# Reading a nanobody interface on a SinR family protein, swap by swap

The target is a SinR family protein from the Terrabacteria group, and the binder is a nanobody of 125 residues. Residues are numbered sequentially along each chain, not by an antibody scheme.

Target sequence: MTKYLVSYDLSRPGQDYSKLIEHMKSYGTWAHPLKSVWVIVTTKTAVAVRNDASAYLDANDKILVVELGHPAAWRGLSDELTQWLKNNL

Starting nanobody sequence: QVQLQESGGGLVQAGGSLRLSCAASGRTFSKLFFGWFRKAPGKEREFVAAIVGAFGNTYYADSVKGRFAFSRDNAKNTVYLQMNSLKPEDTAVYYCVAVIPEFFTANNESSYKYWGQGTQVTVSS

A model of the two together, with the target as the first chain:
Amino acid sequence: MTKYLVSYDLSRPGQDYSKLIEHMKSYGTWAHPLKSVWVIVTTKTAVAVRNDASAYLDANDKILVVELGHPAAWRGLSDELTQWLKNNL
Amino acid sequence: QVQLQESGGGLVQAGGSLRLSCAASGRTFSKLFFGWFRKAPGKEREFVAAIVGAFGNTYYADSVKGRFAFSRDNAKNTVYLQMNSLKPEDTAVYYCVAVIPEFFTANNESSYKYWGQGTQVTVSS
Repeated sequence: MTKYLVSYDLSRPGQDYSKLIEHMKSYGTWAHPLKSVWVIVTTKTAVAVRNDASAYLDANDKILVVELGHPAAWRGLSDELTQWLKNNL
Repeated sequence: QVQLQESGGGLVQAGGSLRLSCAASGRTFSKLFFGWFRKAPGKEREFVAAIVGAFGNTYYADSVKGRFAFSRDNAKNTVYLQMNSLKPEDTAVYYCVAVIPEFFTANNESSYKYWGQGTQVTVSS
């Protein structure tokens, strides 16, 4: 199992990105701590994660997939999400 | 508010099959992520399977992969766990679980808000 941060920039903010959101929620372990940032845990490679998400992106959209290491820090997240992050990072 | 009702448990000989059903009440069925957990005597409750997302991606515990199949029937507001090649080690109370998640870990029971009453599965040798 590998932990990834997935971040994207969507070039057309008025478009319906519900399919991208559904895709991101299809992983077995995920959180959506920031508007365009996800944490996922999967057996897939970073390349596979990028490729699978790309099915729901336009040609001008940007995506970054980075494997997460230790340590991590955050501010302004709910107590419930904080506990999730402590358990999964 | 979601209520879950399991059915389909019972006694079966090793190598046999059962299909568990879990009916969900309310109008939120399409938003729910579902799972099954099981509790055997003397053991901790453990993850069995999850069905998640609009497309029905499935996740399984290693001990049941290839033998169990999780599916959903949106017309009947019901999910099913088909259990094949059953073993005595599969003997447990099986709990249907569900959530509309804001964050999720399929194999962690704390992910799930709604719990059924459980249905007994007994696999005799």

Every structure and every binding effect described here was computed, not measured, so whether any of these designs really binds is unknown.

The site on the target combined a helical stretch from Lys19 to Ser26, a short loop at Tyr27 and Gly28, a strand from Thr29 to Ala31, and a later helix carrying Glu80, Leu81 and Trp84. Tyr56 and Asn88 sat at its edges. It offered greasy and aromatic surface, exposed backbone, and charges of both signs.

In the starting model, the binder met it mostly with CDR2 and CDR3. Val52, Asn57 and Tyr59 in CDR2 worked around Ser26 to Gly28. In CDR3, Pro101 lay on Trp30, Phe103 sat among Ala31, Glu80, Leu81 and Trp84, and Phe104, Thr105 and Ala106 followed the strand and loop. Phe33 in CDR1 added contacts with Lys25 and Trp30.

Each candidate below changed two binder residues in the best design so far, called the baseline.

## F103Y and T105L

For F103Y with T105L, the predicted effect on binding was strongly unfavorable, and the baseline stayed as it was. Phe103 had been buried against Ala31, Glu80, Leu81 and Trp84, while Thr105 touched Thr29 and hydrogen-bonded to Trp84 and Asn88. The model gave no dependable placement for the new residues. One likely factor is that leucine cannot make the side-chain hydrogen bonds threonine made, though the two swaps were not separated.

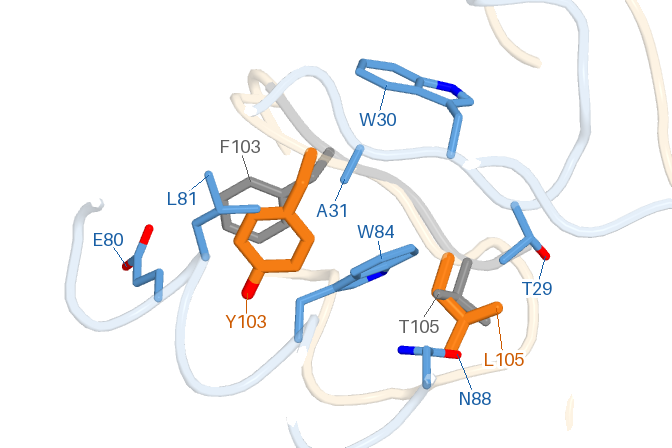
F103Y and T105L on the binder, with target residues Thr29, Trp30, Ala31, Glu80, Leu81, Trp84 and Asn88; the old side chains are gray, the new ones orange and the target blue. These views use one predicted model apiece and draw its polar contacts as dashes; the description keeps to bonds found in a majority of the models.

## F55V and P101L

With F55V and P101L in place, predicted binding to the target dropped sharply. Neither swap was kept. Phe55, in CDR2, had only grazed Lys19, Glu22 and Tyr56, whereas Pro101, in CDR3, rested on Trp30. The modelled pose was too uncertain to show what replaced those contacts. Valine is smaller than phenylalanine and has no ring, which may have cost some surface, but the blame cannot be divided.

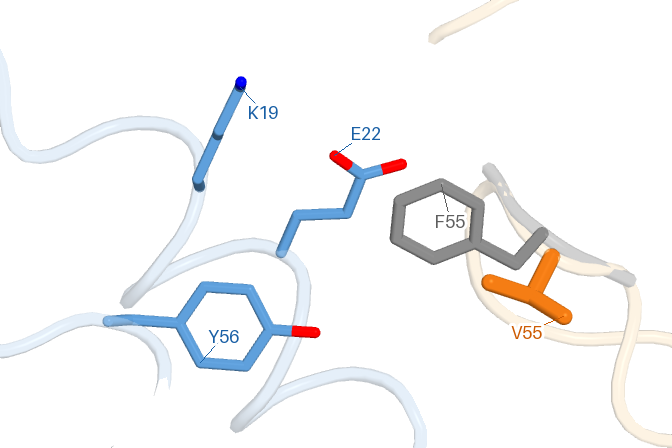
F55V on the binder, with target residues Lys19, Glu22 and Tyr56.

## V52I and F103R

V52I plus F103R, and predicted binding to the target: the direction was steeply downward. The baseline was unchanged. Val52 had sat against Ser26, and Phe103 in its pocket of Ala31, Glu80, Leu81 and Trp84. No trustworthy pose emerged for either replacement. Arginine's charge probably suits a spot lined by Leu81 and Trp84 poorly, even with Glu80 close by.

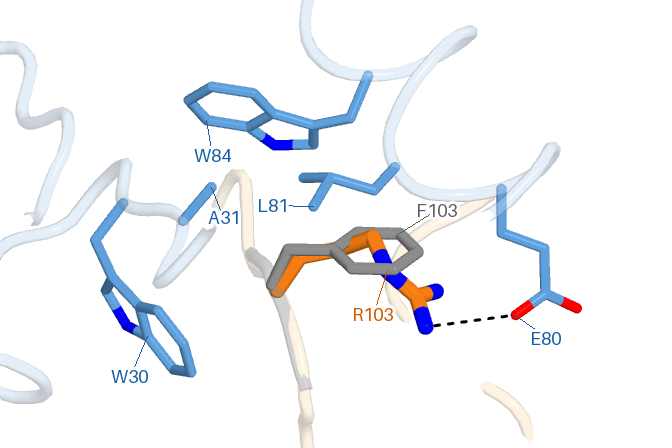
F103R on the binder, with target residues Trp30, Ala31, Glu80, Leu81 and Trp84.

## F104Y and T105S

For F104Y with T105S, the predicted effect on binding was favorable, and both swaps joined the baseline. Tyr104 kept everything Phe104 had: packing on Gly28 and Trp30, and backbone hydrogen bonds to Trp30 and Trp84. Ser105 kept the hydrogen bonds to Trp84 and Asn88 but lost the packing on Thr29, and Phe33 lost its contact with Lys25. The listed contacts therefore do not explain the gain.

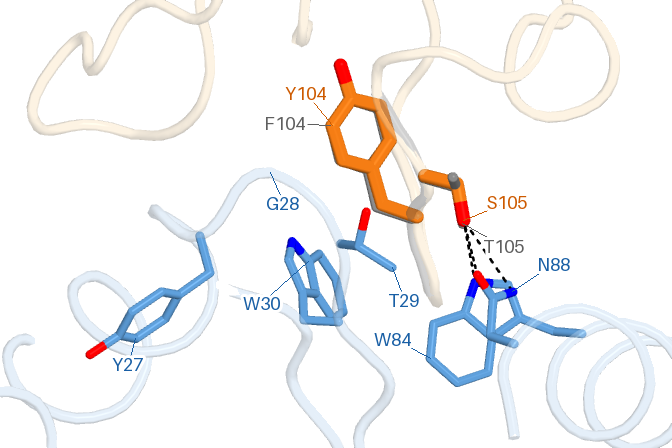
F104Y and T105S on the binder, with target residues Tyr27, Gly28, Thr29, Trp30, Trp84 and Asn88.

## P101I and Y104D

Given P101I and Y104D, predicted binding to the target fell a long way, so the baseline held. Pro101 had covered Trp30, and Tyr104 had packed on Gly28 and Trp30 while its backbone bonded to Trp30 and Trp84. The new side chains had no reliable modelled position. Aspartate is small, charged and lacks a ring, so it was probably a poor stand-in beside Trp30; the share owed to isoleucine is unknown.

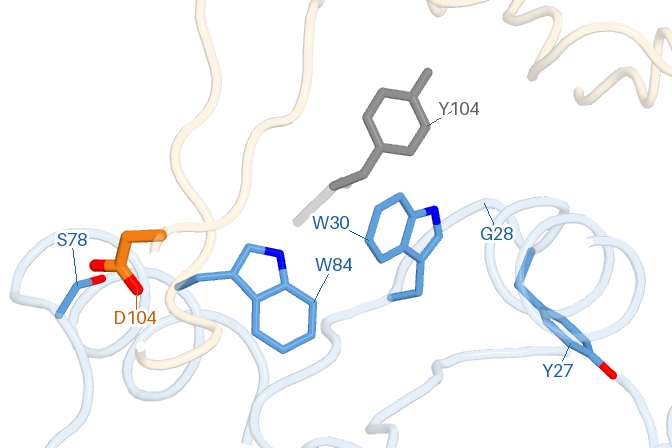
Y104D on the binder, laid onto the earlier design's pose, with target residues Tyr27, Gly28, Trp30, Ser78 and Trp84.

## F33H and Y104F

F33H plus Y104F, and predicted binding to the target: the direction was downward. The baseline kept Phe33 and Tyr104. In CDR1, Phe33 had packed on Trp30; His33 gave that up for a side-chain hydrogen bond to the backbone of Lys25. Phe104 reproduced all of Tyr104's listed contacts. Losing the greasy ring from Trp30 may have mattered more than the new bond, but removing tyrosine's hydroxyl may also have contributed.

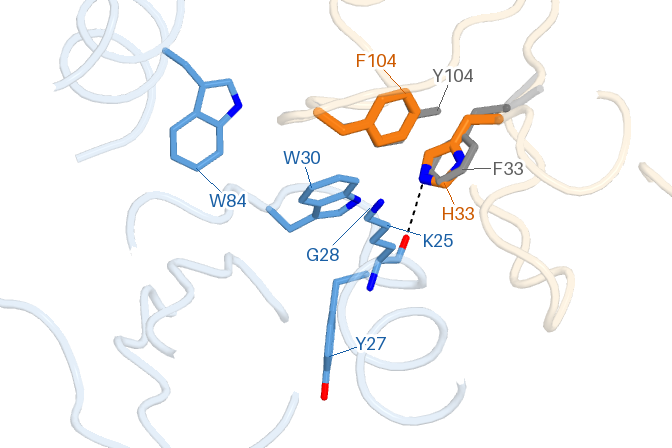
F33H and Y104F on the binder, with target residues Lys25, Tyr27, Gly28, Trp30 and Trp84.

## V52I and F55G

For V52I with F55G, the predicted effect on binding was unfavorable, and neither was carried forward. By this point Phe55 packed on Glu22, His23 and Tyr56. Gly55 had no lasting contact with the target, and neighboring Ala54 lost its touch on Glu22. Ile52 made only light contact from Lys25 to Gly28, where Val52 had sat firmly on Ser26. Glycine has no side chain to cover the helix, a plausible part of the loss.

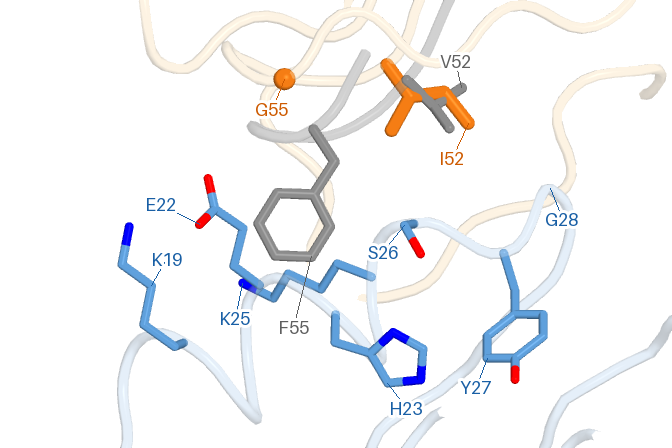
V52I and F55G on the binder, with target residues Lys19, Glu22, His23, Lys25, Ser26, Tyr27 and Gly28.

## S105Y and A106H

With S105Y and A106H, predicted binding to the target dropped heavily, leaving the baseline alone. Ser105's hydrogen bonds to Trp84 and Asn88 disappeared, and Tyr105 lay on Thr29 instead. His106 preserved the backbone pairing and packing at Gly28, and even added a side-chain hydrogen bond to that residue's backbone. The likeliest reason is size: two small residues became large ones where the chains run close together.

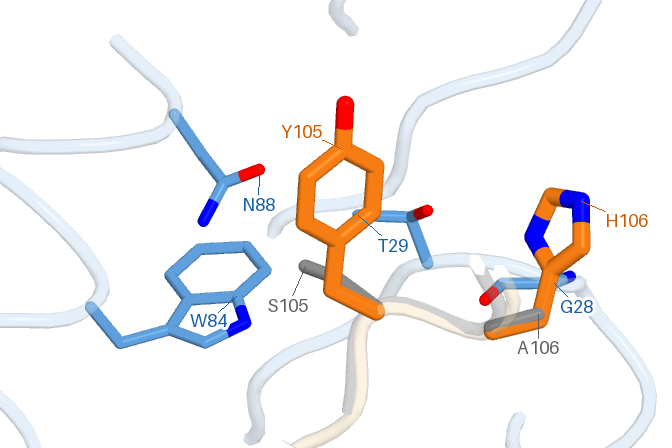
S105Y and A106H on the binder, with target residues Gly28, Thr29, Trp84 and Asn88.

## F55N and Y59T

F55N plus Y59T, and predicted binding to the target: the direction was strongly downward. Neither entered the baseline. Phe55 had covered Glu22, His23 and Tyr56. Tyr59 had packed on Tyr27 and Gly28, with side-chain hydrogen bonds to the backbone of Ser26 and Gly28. No convincing pose was found for the pair. Both aromatic rings in CDR2 were gone, which probably stripped away much of its packing surface.

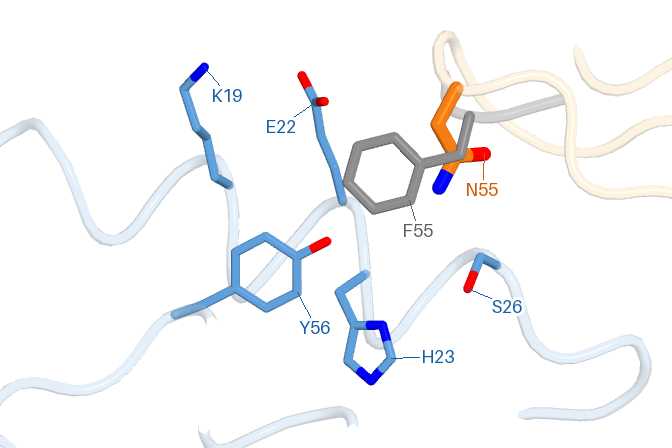
F55N on the binder, with target residues Lys19, Glu22, His23, Ser26 and Tyr56.

## F55Y and F103L

For F55Y with F103L, the predicted effect on binding was about null, so the baseline did not move. Tyr55 made only light contact with Lys19 and Tyr56, weaker than Phe55's packing. Leu103 still packed on Ala31, Glu80, Leu81 and Trp84. Leucine is greasy like phenylalanine, which may be why it was tolerated there, although a small gain at one position could be hiding a small loss at the other.

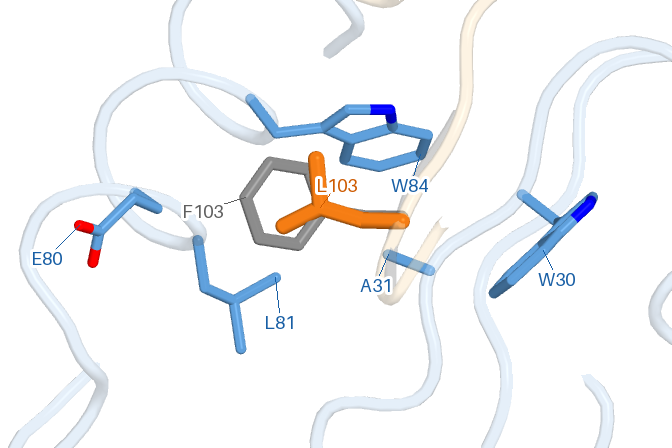
F103L on the binder, with target residues Trp30, Ala31, Glu80, Leu81 and Trp84.

## F55L and Y59M

Given F55L and Y59M, predicted binding to the target fell, and both were dropped. Leu55 held no steady contact with the target, and Ala54 again came away from Glu22. Met59 still packed on Gly28 but lost Tyr27 and both hydrogen bonds to the backbone of Ser26 and Gly28. Methionine is greasy but has neither ring nor hydroxyl, which fits those losses.

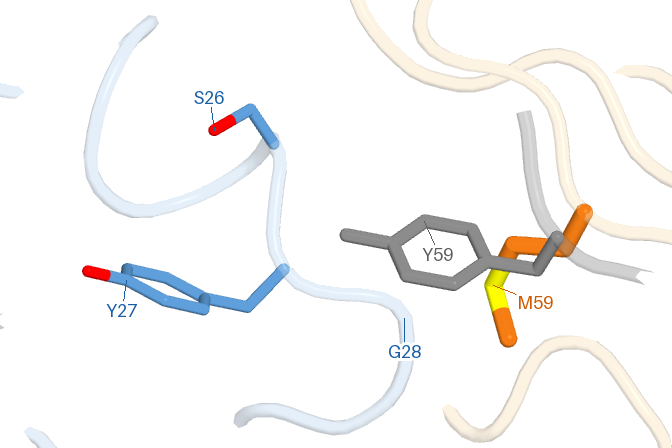
Y59M on the binder, with target residues Ser26, Tyr27 and Gly28.

## Y104F and N108S

Y104F plus N108S, and predicted binding to the target: the direction was downward. Tyr104 and Asn108 remained in the baseline. Position 108, late in CDR3, had no steady target contact before or after. Phe104 matched Tyr104's contacts, while Phe55 lost its packing on Glu22. Removing the hydroxyl at 104 is a possible cause, but the contacts at that position do not show why.

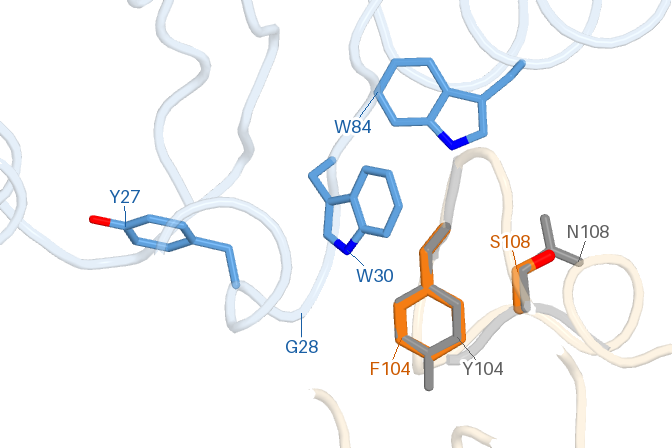
Y104F and N108S on the binder, with target residues Tyr27, Gly28, Trp30 and Trp84.

## E102R and F103M

For E102R with F103M, the predicted effect on binding was favorable, and both swaps were carried forward. Glu102 had only brushed Trp30 and His32; Arg102 formed a salt bridge with Glu80. Met103 kept all of Phe103's packing partners. Ser105, however, lost its hydrogen bonds to Trp84 and Asn88. The new pairing of opposite charges probably helped, though methionine's share was not isolated.

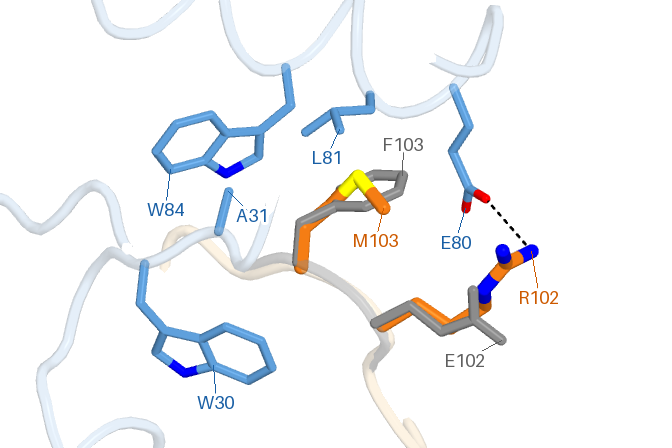
E102R and F103M on the binder, with target residues Trp30, Ala31, Glu80, Leu81 and Trp84.

## G53A and Y59F

With G53A and Y59F, predicted binding to the target stayed about level, and the baseline was retained. Position 53, in CDR2, had no steady target contact with either residue. Phe59 kept the packing on Tyr27 and Gly28 but lost the hydrogen bonds to the backbone of Ser26 and Gly28. The retained aromatic ring may have preserved most of what position 59 contributed.

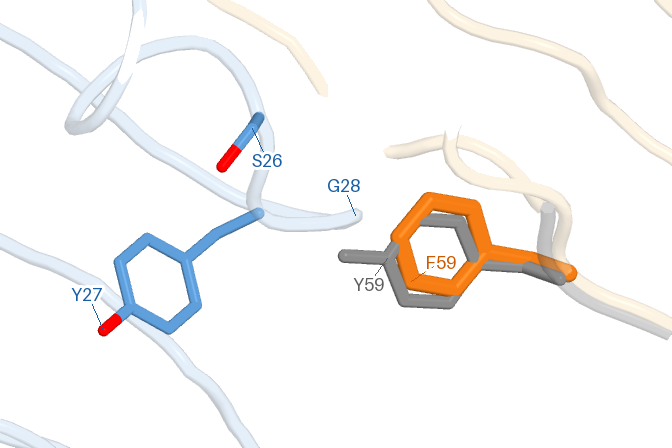
Y59F on the binder, with target residues Ser26, Tyr27 and Gly28.

## A54R and A106V

A54R plus A106V, and predicted binding to the target: the direction was downward. Both alanines stayed. Arg54 packed on Glu22 and added a salt bridge to it, while Val106 kept the backbone pairing and packing at Gly28. On contacts alone this should have looked like a gain, so they do not explain the result.

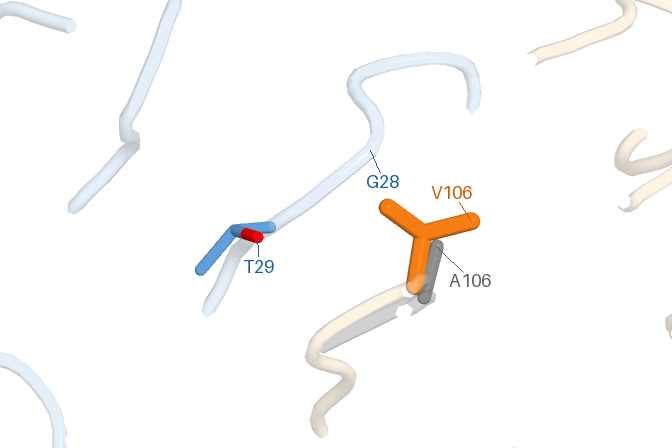
A106V on the binder, with target residues Gly28 and Thr29.

## F33H and Y104R

For F33H with Y104R, the predicted effect on binding was strongly unfavorable, and the baseline was untouched. Phe33 had been packing on Lys25 and Trp30, and Tyr104 on Gly28 and Trp30. The model could not place the replacements with confidence. Arginine swaps an aromatic ring for a flexible, charged chain, probably a bad trade against Trp30.

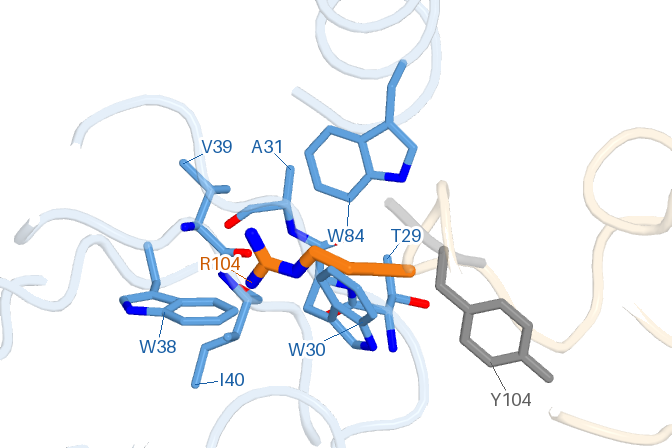
Y104R on the binder, laid onto the earlier design's pose, with target residues Thr29, Trp30, Ala31, Trp38, Val39, Ile40 and Trp84.

## V52Q and M103R

Given V52Q and M103R, predicted binding to the target fell steeply, so neither was adopted. Gln52 touched Lys25 to Gly28 only lightly, without Val52's firm packing on Ser26. Arg103 kept Ala31, Glu80 and Trp84 but lost Leu81, and the salt bridge from Arg102 to Glu80 broke. A second positive charge beside Arg102 may have disturbed that pairing.

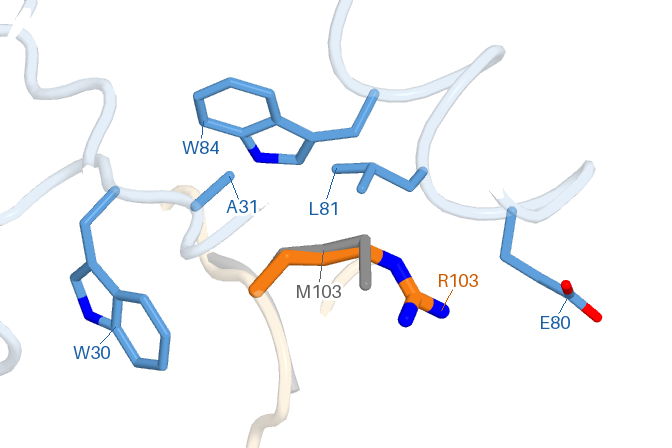
M103R on the binder, with target residues Trp30, Ala31, Glu80, Leu81 and Trp84.

## F33N and G53A

F33N plus G53A, and predicted binding to the target: the direction was upward, and both swaps entered the baseline. Asn33 gave up Phe33's packing on Lys25 and Trp30 and held no steady contact. Ala53 had none either, but its neighbor Ala54 now packed on Lys25 and Ser26 as well as Glu22. Those added contacts may have helped; which swap brought them is unclear.

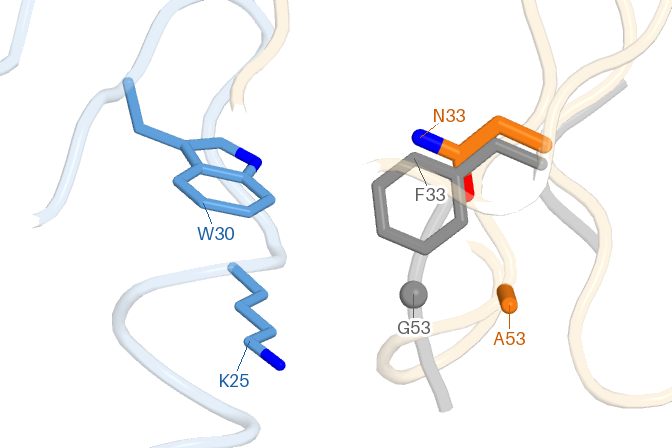
F33N and G53A on the binder, with target residues Lys25 and Trp30.

## The best design

That last candidate was the overall best, predicted to bind far better than the starting nanobody. It carried F33N, G53A, E102R, F103M, F104Y and T105S.

Final nanobody sequence: QVQLQESGGGLVQAGGSLRLSCAASGRTFSKLNFGWFRKAPGKEREFVAAIVAAFGNTYYADSVKGRFAFSRDNAKNTVYLQMNSLKPEDTAVYYCVAVIPRMYSANNESSYKYWGQGTQVTVSS

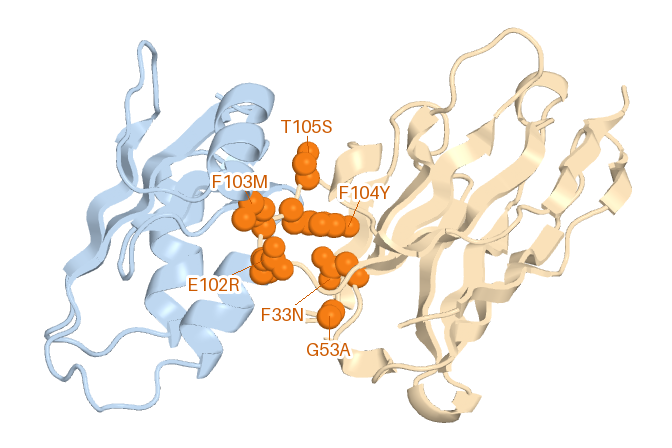
The whole final complex, with the target in pale blue, the binder in pale orange, and the side chains that differ from the start as orange spheres.

## What this target wants from a binder

The predictions favor a binder that holds this site with CDR2 and CDR3. Because swaps came in pairs, most of these lessons are tendencies, not proofs.

In CDR3, position 103 wants an uncharged, greasy side chain among Ala31, Glu80, Leu81 and Trp84. Phenylalanine, leucine and methionine all kept that packing, while arginine was in a sharply worse candidate both times. Beside it, a positive charge at 102 can pair with Glu80. Position 104 favors tyrosine: phenylalanine made the same contacts but appeared in worse candidates, and aspartate and arginine in far worse ones. Proline at 101 covers Trp30, and neither greasy replacement came through well. Small residues look safest at 105 and 106, near Gly28 and Thr29.

In CDR2, position 55 favors an aromatic ring over Glu22, His23 and Tyr56; every non-aromatic replacement came in a losing pair. Position 59 also favors a ring against Tyr27 and Gly28, with tyrosine adding hydrogen bonds that phenylalanine lacks. Valine at 52 and asparagine at 57 serve Ser26, though 57 was never varied.

CDR1 looks less demanding, since Asn33 sat in the best design without touching the target. The main things to avoid are charge at 103 or 104, lost rings at 55 or 59, and bulk at 105 and 106. A new salt bridge is no guarantee either: the one from Arg54 to Glu22 came with weaker predicted binding.